# Reading a Nanobody Interface on GspS

The binder covers a largely helical surface of GspS, the type II secretion system pilot lipoprotein of Enterobacterales. Hydrophobic, polar and charged side chains share this patch, which also takes in a short loop. Every structure and binding effect here comes from computation, not measurement.

Target sequence: MGNKLNLLVRTTSLFLVVAMAGCQNPQLTERQKTMSLNEQYNQLASVVAATKYLKYKCSRSDLPADSVIMKTANRVAVQKGWHSLSTEELVKHSDDIYHRLTKDSTQEQIKCNDFNRQLRKFINEL

Starting nanobody (VHH): QVQLQESGGGLVQPGGSLRLSCAASGSISSIFNMGWYRQVPGKERELVATIYPFGLRLFADSARGRFTISRGNAKNTVYLQMNNLKPEDTAVYYCWSRELTGSGRETWGQGTQVTVSS

The two are predicted to dock like this:
């Protein structure tokens, strides 16, 4: 167990985030491990979809190919202890979420600004 | 049809906190995202925060860092936790939802007053 998630609940993922990071414990890690498979797909797929939104709708053409984004998402999943995800299902979920984001009439600039902020850590791993 | 009912507004001192709740009823399976807008008399409604079905959130700059938005367990209730309130946060706060299909029909609650004053 080489991960130094000291004290439970870091990232914020948190779980919803809640869970786990910081404290010991281990609380964040346990919660991540106990999320249902559907919740794992939905959380990870939303990160992929929002990253693609940045790339295609927010002029972030510096972001890499969709396959690199997906590969990074799979690596993050493994780091969270999520070992049962199917890449094919993750692609399907992320495409659905992406299309819903493009149909949402909230101003594009608000989406671009907040996705850039929320995804900074994920983008740094690309 | 979707109906939205807000609660939790009130009077609070600067620096205080309030938690607003919005319960959705009716055709709730048609809802894509929900959130909160606010309105000072004489001005247009402005975004405060929204939440998408999978946990991504949007915030106006005035709210980011001080407010959080979440859904309840059954996904038909949305909460706005407002911390470190300032007099400029005084407004009527409206729950809002947008449908998944069609033109994205919006539904608004009746509003709840938040007043921040000494």
């Amino acid at each position: 167990m080489g991960n130094k998630l000291n004290l439970l609940v870091r990232t914020t993922s948190l779980f919803l985030v809640v869970a786990m990071a910081g404290c010991q414990n281990p609380q964040l890690t346990e919660r991540q491990k106990t999320m249902s498979l559907n919740e794992q797909y939905n959380q990870l797929a939303s990160v992929v979809a929002a990253t693609k939104y940045l790339k295609y709708k927010c002029s972030r053409s510096d972001l890499p190919a969709d396959s690199v984004i997906m590969k990074t998402a799979n690596r993050v999943a493994v780091q969270k202890g999520w070992h049962s995800l199917s890449t094919e299902e993750l692609v399907k979920h992320s495409d659905d979420i992406y299309h819903r984001l493009t149909k949402d009439s909230t101003q594009e600039q608000i989406k671009c600004n907040d996705f850039n902020r929320q995804l900074r850590k994920f983008i740094n791993e690309l | 049809q979707v109906q939205l009912q807000e609660s939790g507004g009130g009077l609070v001192q600067p620096g205080g906190s309030l938690r607003l709740s919005c319960a959705a009823s009716g055709s709730i399976s048609s809802i894509f995202n929900m959130g909160w807008y606010r309105q000072v008399p004489g001005k247009e409604r402005e975004l405060v925060a929204t939440i998408y079905p999978f946990g991504l959130r949007l915030f106006a700059d005035s709210a980011r860092g001080r407010f959080t938005i979440s859904r309840g367990n059954a996904k038909n209730t949305v909460y706005l936790q407002m911390n470190n309130l300032k007099p400029e946060d005084t407004a009527v706060y409206y729950c809002w939802s947008r449908e998944l299909t069609g033109s994205g029909r919006e539904t608004w609650g009746q509003g709840t007053q938040v007043t921040v004053s000494s």

Numbering runs sequentially along each chain, without an antibody scheme. All mutations are in the binder, and each mutant is built from and compared with the current lead, initially the starting nanobody.

## 1. F32P and Y52D

In the binder, F32 of CDR1 rests against target R100 and D104, while Y52 of CDR2 lies against target L101, D104 and F115 and hydrogen-bonds to D104. What follows when both rings are replaced?

Computed binding goes down sharply, and no reliable complex emerges. Aspartate may be repelled by target D104, and proline may distort CDR1.

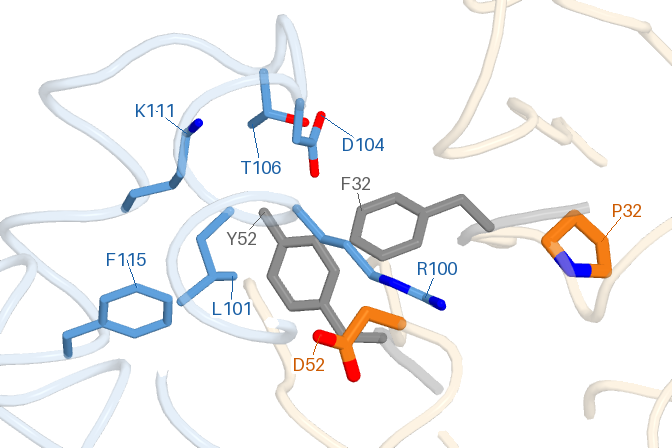
Y52D and F32P overlaid on the earlier pose near target R100, D104 and F115, with old side chains gray, new ones orange and target residues blue. Each close-up shows one of several predicted models, with close polar atoms joined by dashes; a bond that most other predictions lack is treated as absent in the text.

## 2. F32L and L56V

Binder F32 touches target R100 and D104, and L56 in CDR2 touches target S46 and F115. Can smaller hydrophobic residues stand in?

The pair is predicted to be harmful, and the binder's placement becomes uncertain. Both replacements remain oily, so lost reach or altered shape is a plausible cause.

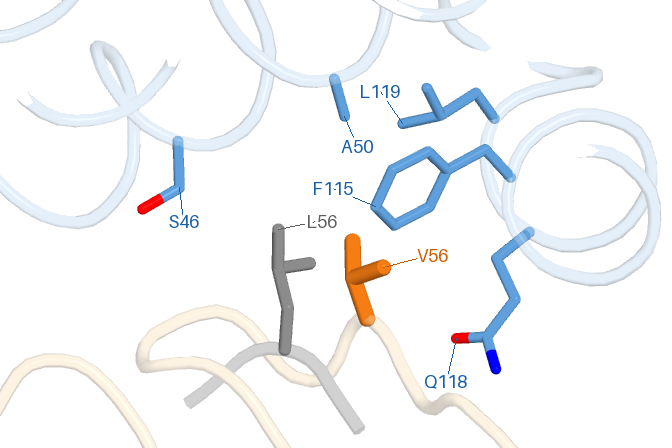
L56V near target S46, A50 and F115.

## 3. Y52R and L56M

Binder Y52 and L56 both meet target F115, and Y52 also bonds to target D104. How do long, flexible replacements fare?

By the model, this mutant is far less likely to bind, and its position is unresolved. Arginine could in principle pair with D104, but may cover the neighboring hydrophobic surface poorly. Methionine's share is unknown.

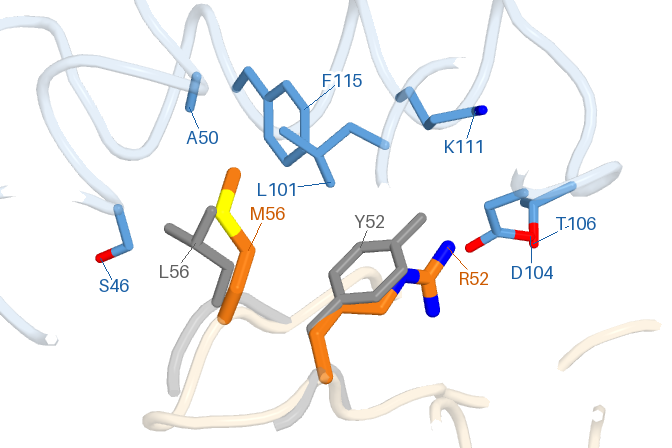
L56M and Y52R overlaid on the earlier pose near target S46, D104 and F115.

## 4. Y52E and R57I

Binder Y52 spans target L101, D104 and F115, while R57 in CDR2 hydrogen-bonds through its backbone to target Q118. What do glutamate and isoleucine do here?

Together they are predicted to be very harmful, leaving no trustworthy arrangement. Isoleucine could still offer the backbone bond, so suspicion falls more on swapping a ring for an acid beside D104.

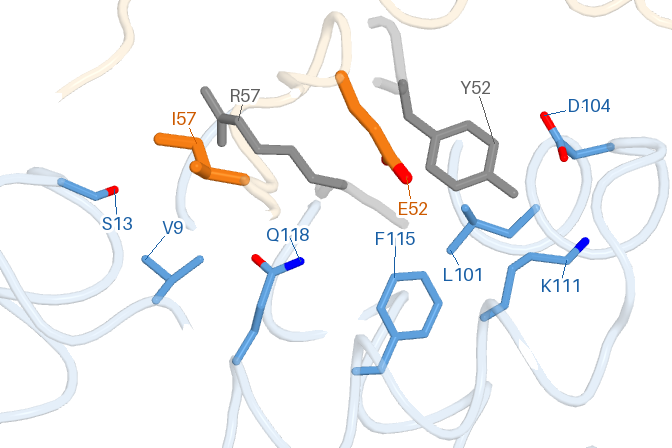
Y52E and R57I with target L101, D104, F115 and Q118.

## 5. Y52T and F59W

Binder Y52 bonds to target D104 through its side chain, and F59 in CDR2 to target D114 through its backbone. Does it suffice to keep a hydroxyl at 52 and a ring at 59?

Computed binding drops steeply, with no dependable docking. Threonine is probably too short to do tyrosine's work, though tryptophan's bulk could also interfere.

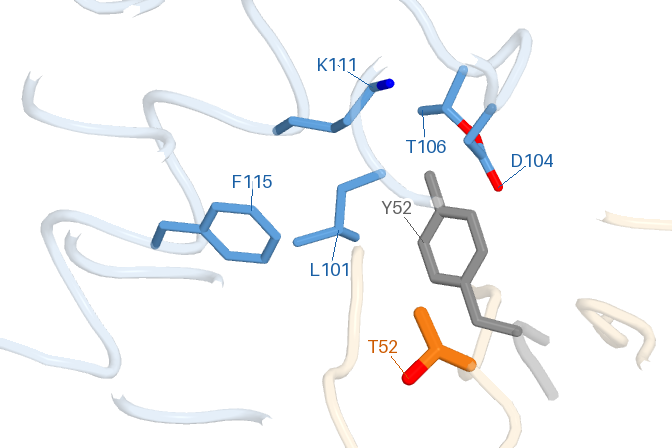
Y52T near target L101, D104 and F115.

## 6. N33Q

Binder N33 in CDR1 hydrogen-bonds to target D104. What does one extra methylene change?

The mutation is predicted to be helpful, and this mutant becomes the current lead. Q33 keeps the bond while the binder shifts on the target. The longer amide may allow a more comfortable seating, although the retained bond alone does not explain the gain.

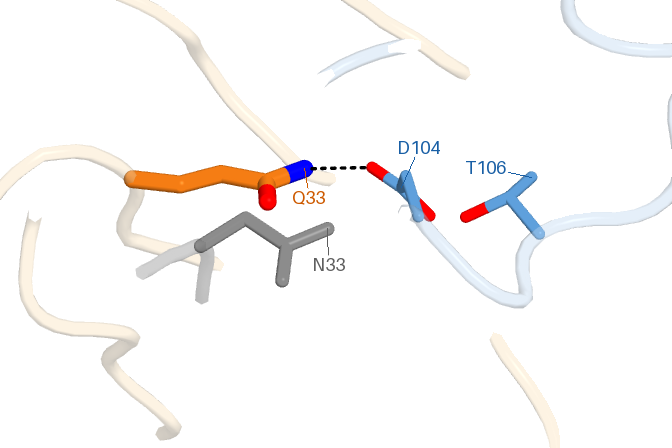
N33Q beside target D104 and T106.

## 7. P53V and L56T

In CDR2 of the current lead, P53 has no lasting target contact, and L56 only grazes target S46, A50 and Q118. Are such positions free to vary?

This mutant is much less likely to bind, by the model, which cannot place it reliably. The sparse contacts offer little explanation, but two β-branched residues might reshape CDR2.

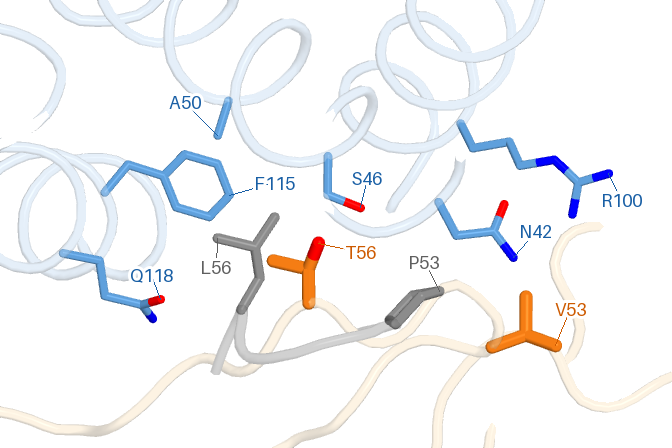
L56T and P53V near target S46, A50 and Q118.

## 8. F59G

Binder F59 reaches target D114 through a backbone hydrogen bond. Does its side chain matter?

Removing it is predicted to be very harmful. G59 retains the bond, but binder Q33 loses its bond to target D104, and framework L47 loses contact with target I110. These indirect losses suggest that phenylalanine steadies the binder's shape, whereas glycine loosens it.

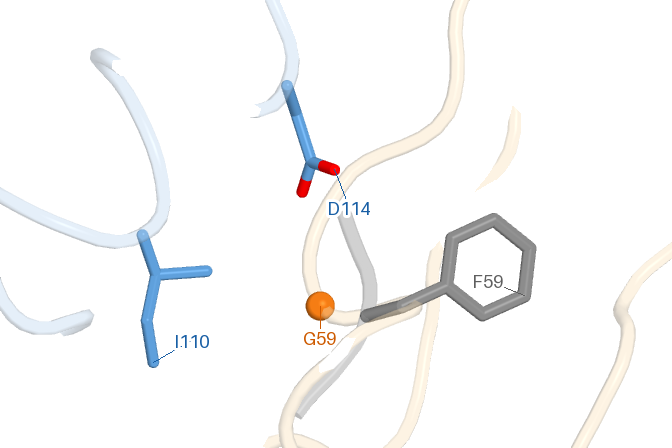
F59G with target I110 and D114.

## 9. L58F

Binder L58 in CDR2 nestles among target T106, I110, K111, D114 and F115. How does a larger hydrophobic side chain suit this spot?

Computed binding falls a long way, and no clear binding mode remains. The hollow probably fits leucine closely, leaving little room for a rigid ring.

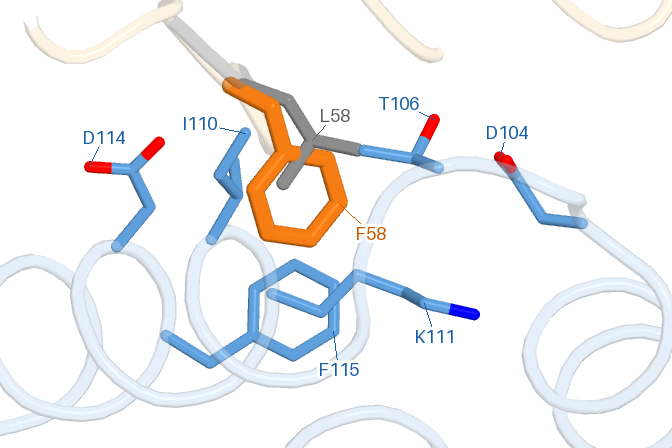
L58F overlaid on the earlier pose among target T106, I110, K111 and F115.

## 10. F54W and G102R

Binder F54 in CDR2 leans on target N42, and the backbone of G102 in CDR3 hydrogen-bonds to target R100. What happens when both grow?

By the model, the mutant is far less likely to bind, and its orientation is in doubt. Tryptophan may crowd the helix, or arginine may restrict CDR3 and bring positive charge near target R100.

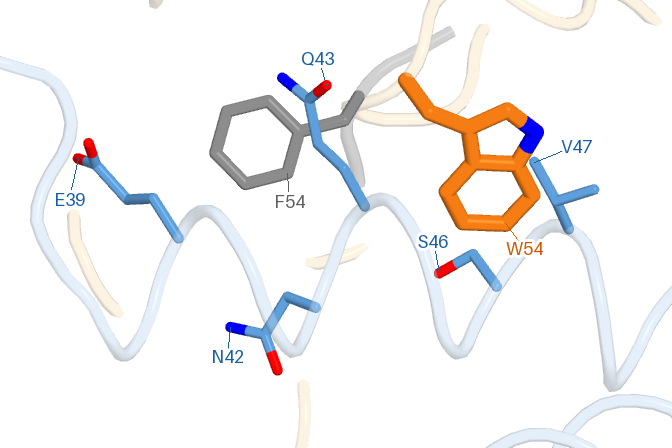
F54W near target N42, Q43 and S46.

## 11. Y52I and F59G

Binder Y52 touches target L101 and bonds to target D104, while F59's backbone bonds to target D114. What comes of this combination?

It is predicted to be severely harmful, with no credible complex. Isoleucine cannot make tyrosine's hydrogen bond, but F59G is already damaging alone, so isoleucine's own effect stays unknown.

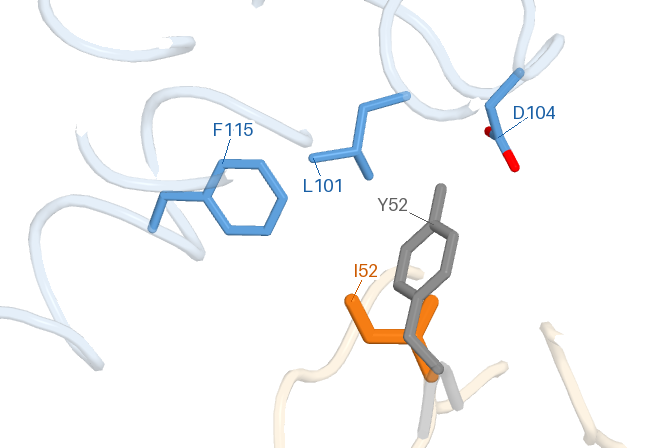
Y52I with target L101, D104 and F115.

## 12. L56D

Binder L56 brushes target S46, A50 and Q118. Can an acid take its place?

Computed binding goes down heavily, and the model settles on no firm placement. This single mutation shows that a light contact can matter. Leucine's shape may suit a mostly uncharged spot where aspartate would shed water without finding a compensating charge.

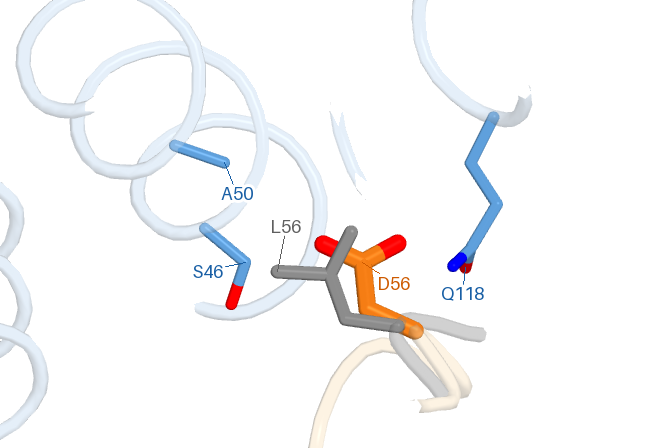
L56D overlaid on the earlier pose near target S46, A50 and Q118.

## 13. R57T and L100R

Both binder residues hydrogen-bond through their backbones, R57 to target Q118 and L100, in CDR3, to target R100. What is the effect of changing their side chains?

The mutant is more likely to bind, by the model, and takes over as the current lead with both mutations. The backbone bonds persist and T57 adds a side-chain bond to Q118, though binder L47 leaves target I110. Threonine's hydroxyl may explain the gain, but neither mutation is tested alone.

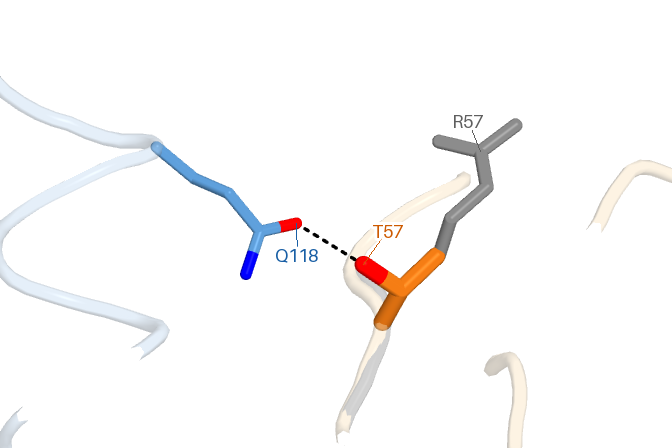
R57T beside target Q118.

## 14. P53S and R98E

Binder P53 lacks a steady partner. R98 in CDR3, originally salt-bridged to target D104, now only skims D104 and S105. How does freeing the proline position while reversing this charge play out?

Computed binding goes up, and both mutations pass into the current lead. S53 still has no steady contact, while E98 rests against D104 and hydrogen-bonds to the side chain and backbone of S105. Binder F32 gains contact with target L101 and D104, and binder L56 loses target S46. The new bonds may outweigh repulsion between the neighboring acids, or serine may let CDR2 settle differently.

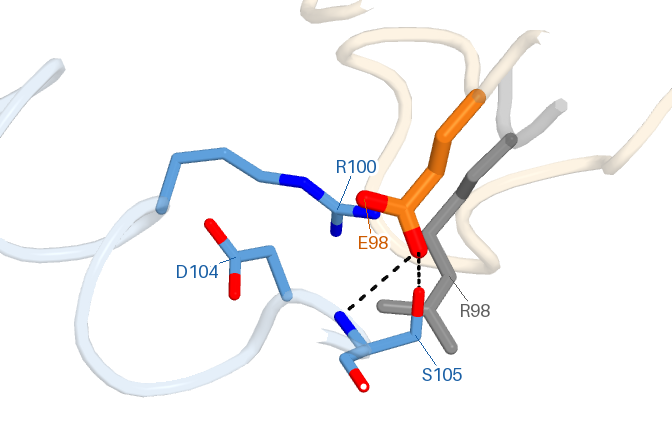
R98E with target R100, D104 and S105.

## 15. T101V

Binder T101 in CDR3 makes only glancing contact with target R100. What if a methyl replaces its hydroxyl?

The swap is predicted to be harmless, with no clear gain, so the current lead keeps threonine. Valine touches R100 just as lightly, suggesting that the hydroxyl contributes little.

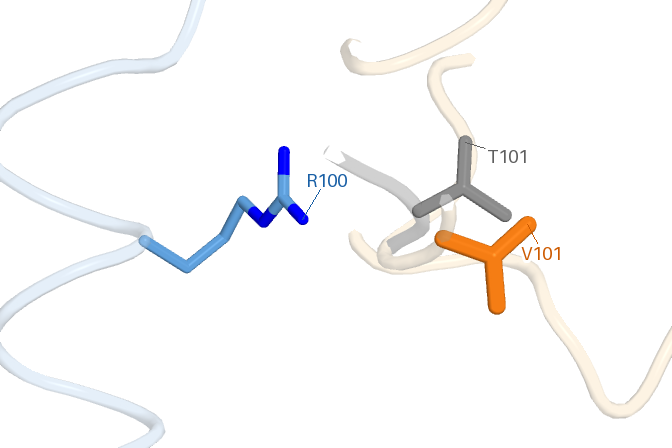
T101V near target R100.

## 16. F54W and T57D

Binder F54 now sits against target S46 and I97, and T57 bonds to target Q118 through backbone and side chain. What do a larger ring and an acid bring?

They are predicted to be strongly harmful. The binder shifts, W54 meets target N42, I97, R100 and L101, and D57 keeps only the backbone bond. Binder F32, Y52 and L56 lose target L101, F115 and Q118, respectively. Tryptophan may win its contacts at its neighbors' expense, though aspartate could share the blame.

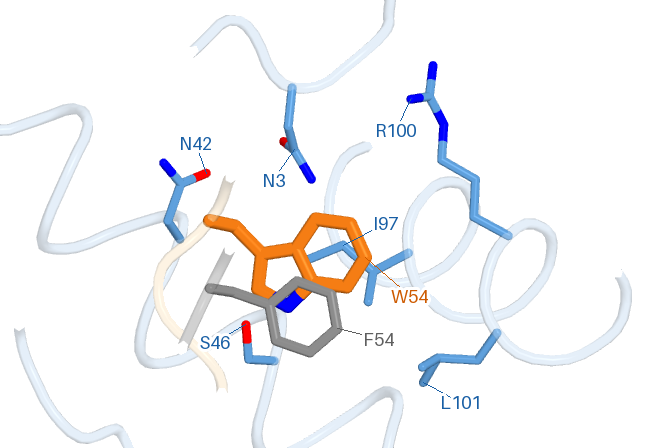
F54W among target N42, I97, R100 and L101.

## 17. L58F and F59L

Binder L58 fits among target T106, I110, K111 and F115, next to F59's backbone bond to target D114. Can the two exchange side chains?

The model makes this mutant much less likely to bind. It docks differently, with F58 against target V47, A50, F115, Q118 and L119, and L59 against target Q43. As with L58F alone, the ring may not fit leucine's hollow.

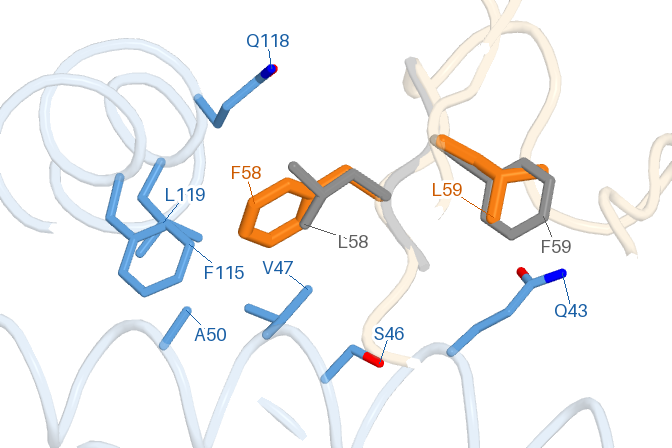
L58F and F59L near target Q43, V47, F115 and L119, with the old binder overlaid on the new pose.

## What the target wants

The best design is the mutant from trial 14, carrying N33Q, P53S, R57T, R98E and L100R. Its computed binding is far better than the starting nanobody's, and its interface is modelled with confidence.

Final sequence: QVQLQESGGGLVQPGGSLRLSCAASGSISSIFQMGWYRQVPGKERELVATIYSFGLTLFADSARGRFTISRGNAKNTVYLQMNNLKPEDTAVYYCWSEERTGSGRETWGQGTQVTVSS

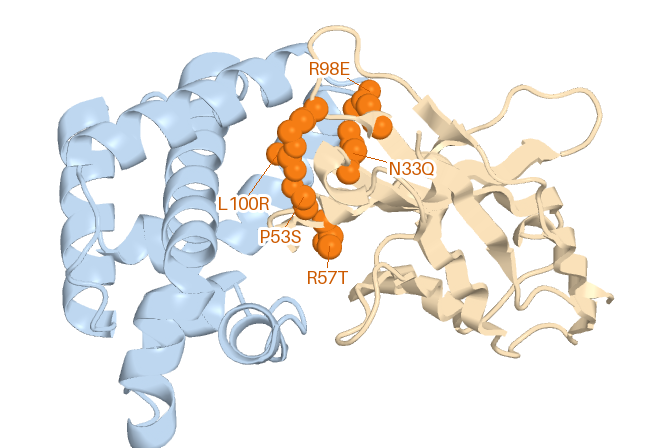
The final complex, with the target pale blue, the binder pale orange and side chains that differ from the start as orange spheres.

The predictions favor a hydrophobic center supplied mainly by CDR2. Binder Y52 covers target L101 and F115 and bonds to D104 and T106. Binder L58 fills the hollow beside target I110, and L56 meets target F115 and Q118. Phenylalanine suits binder position 54, against target S46 and I97, and position 32, against target R100, L101 and D104.

Around this center, the predictions favor well-placed polar groups: binder T57 for target Q118, E98 for target S105, and framework R64 in a salt bridge with target D114. The backbones of binder F59 and G102 bond to target D114 and R100. Glutamine is preferred to asparagine at binder position 33, although its bond to D104 is not evident in the final model.

The clearest changes to avoid in the binder are an acid at 56, a phenylalanine at 58 and a glycine at 59, each predicted to be very harmful alone. Replacing Y52 or enlarging F54 also looks unfavorable, though that evidence comes only from paired mutations.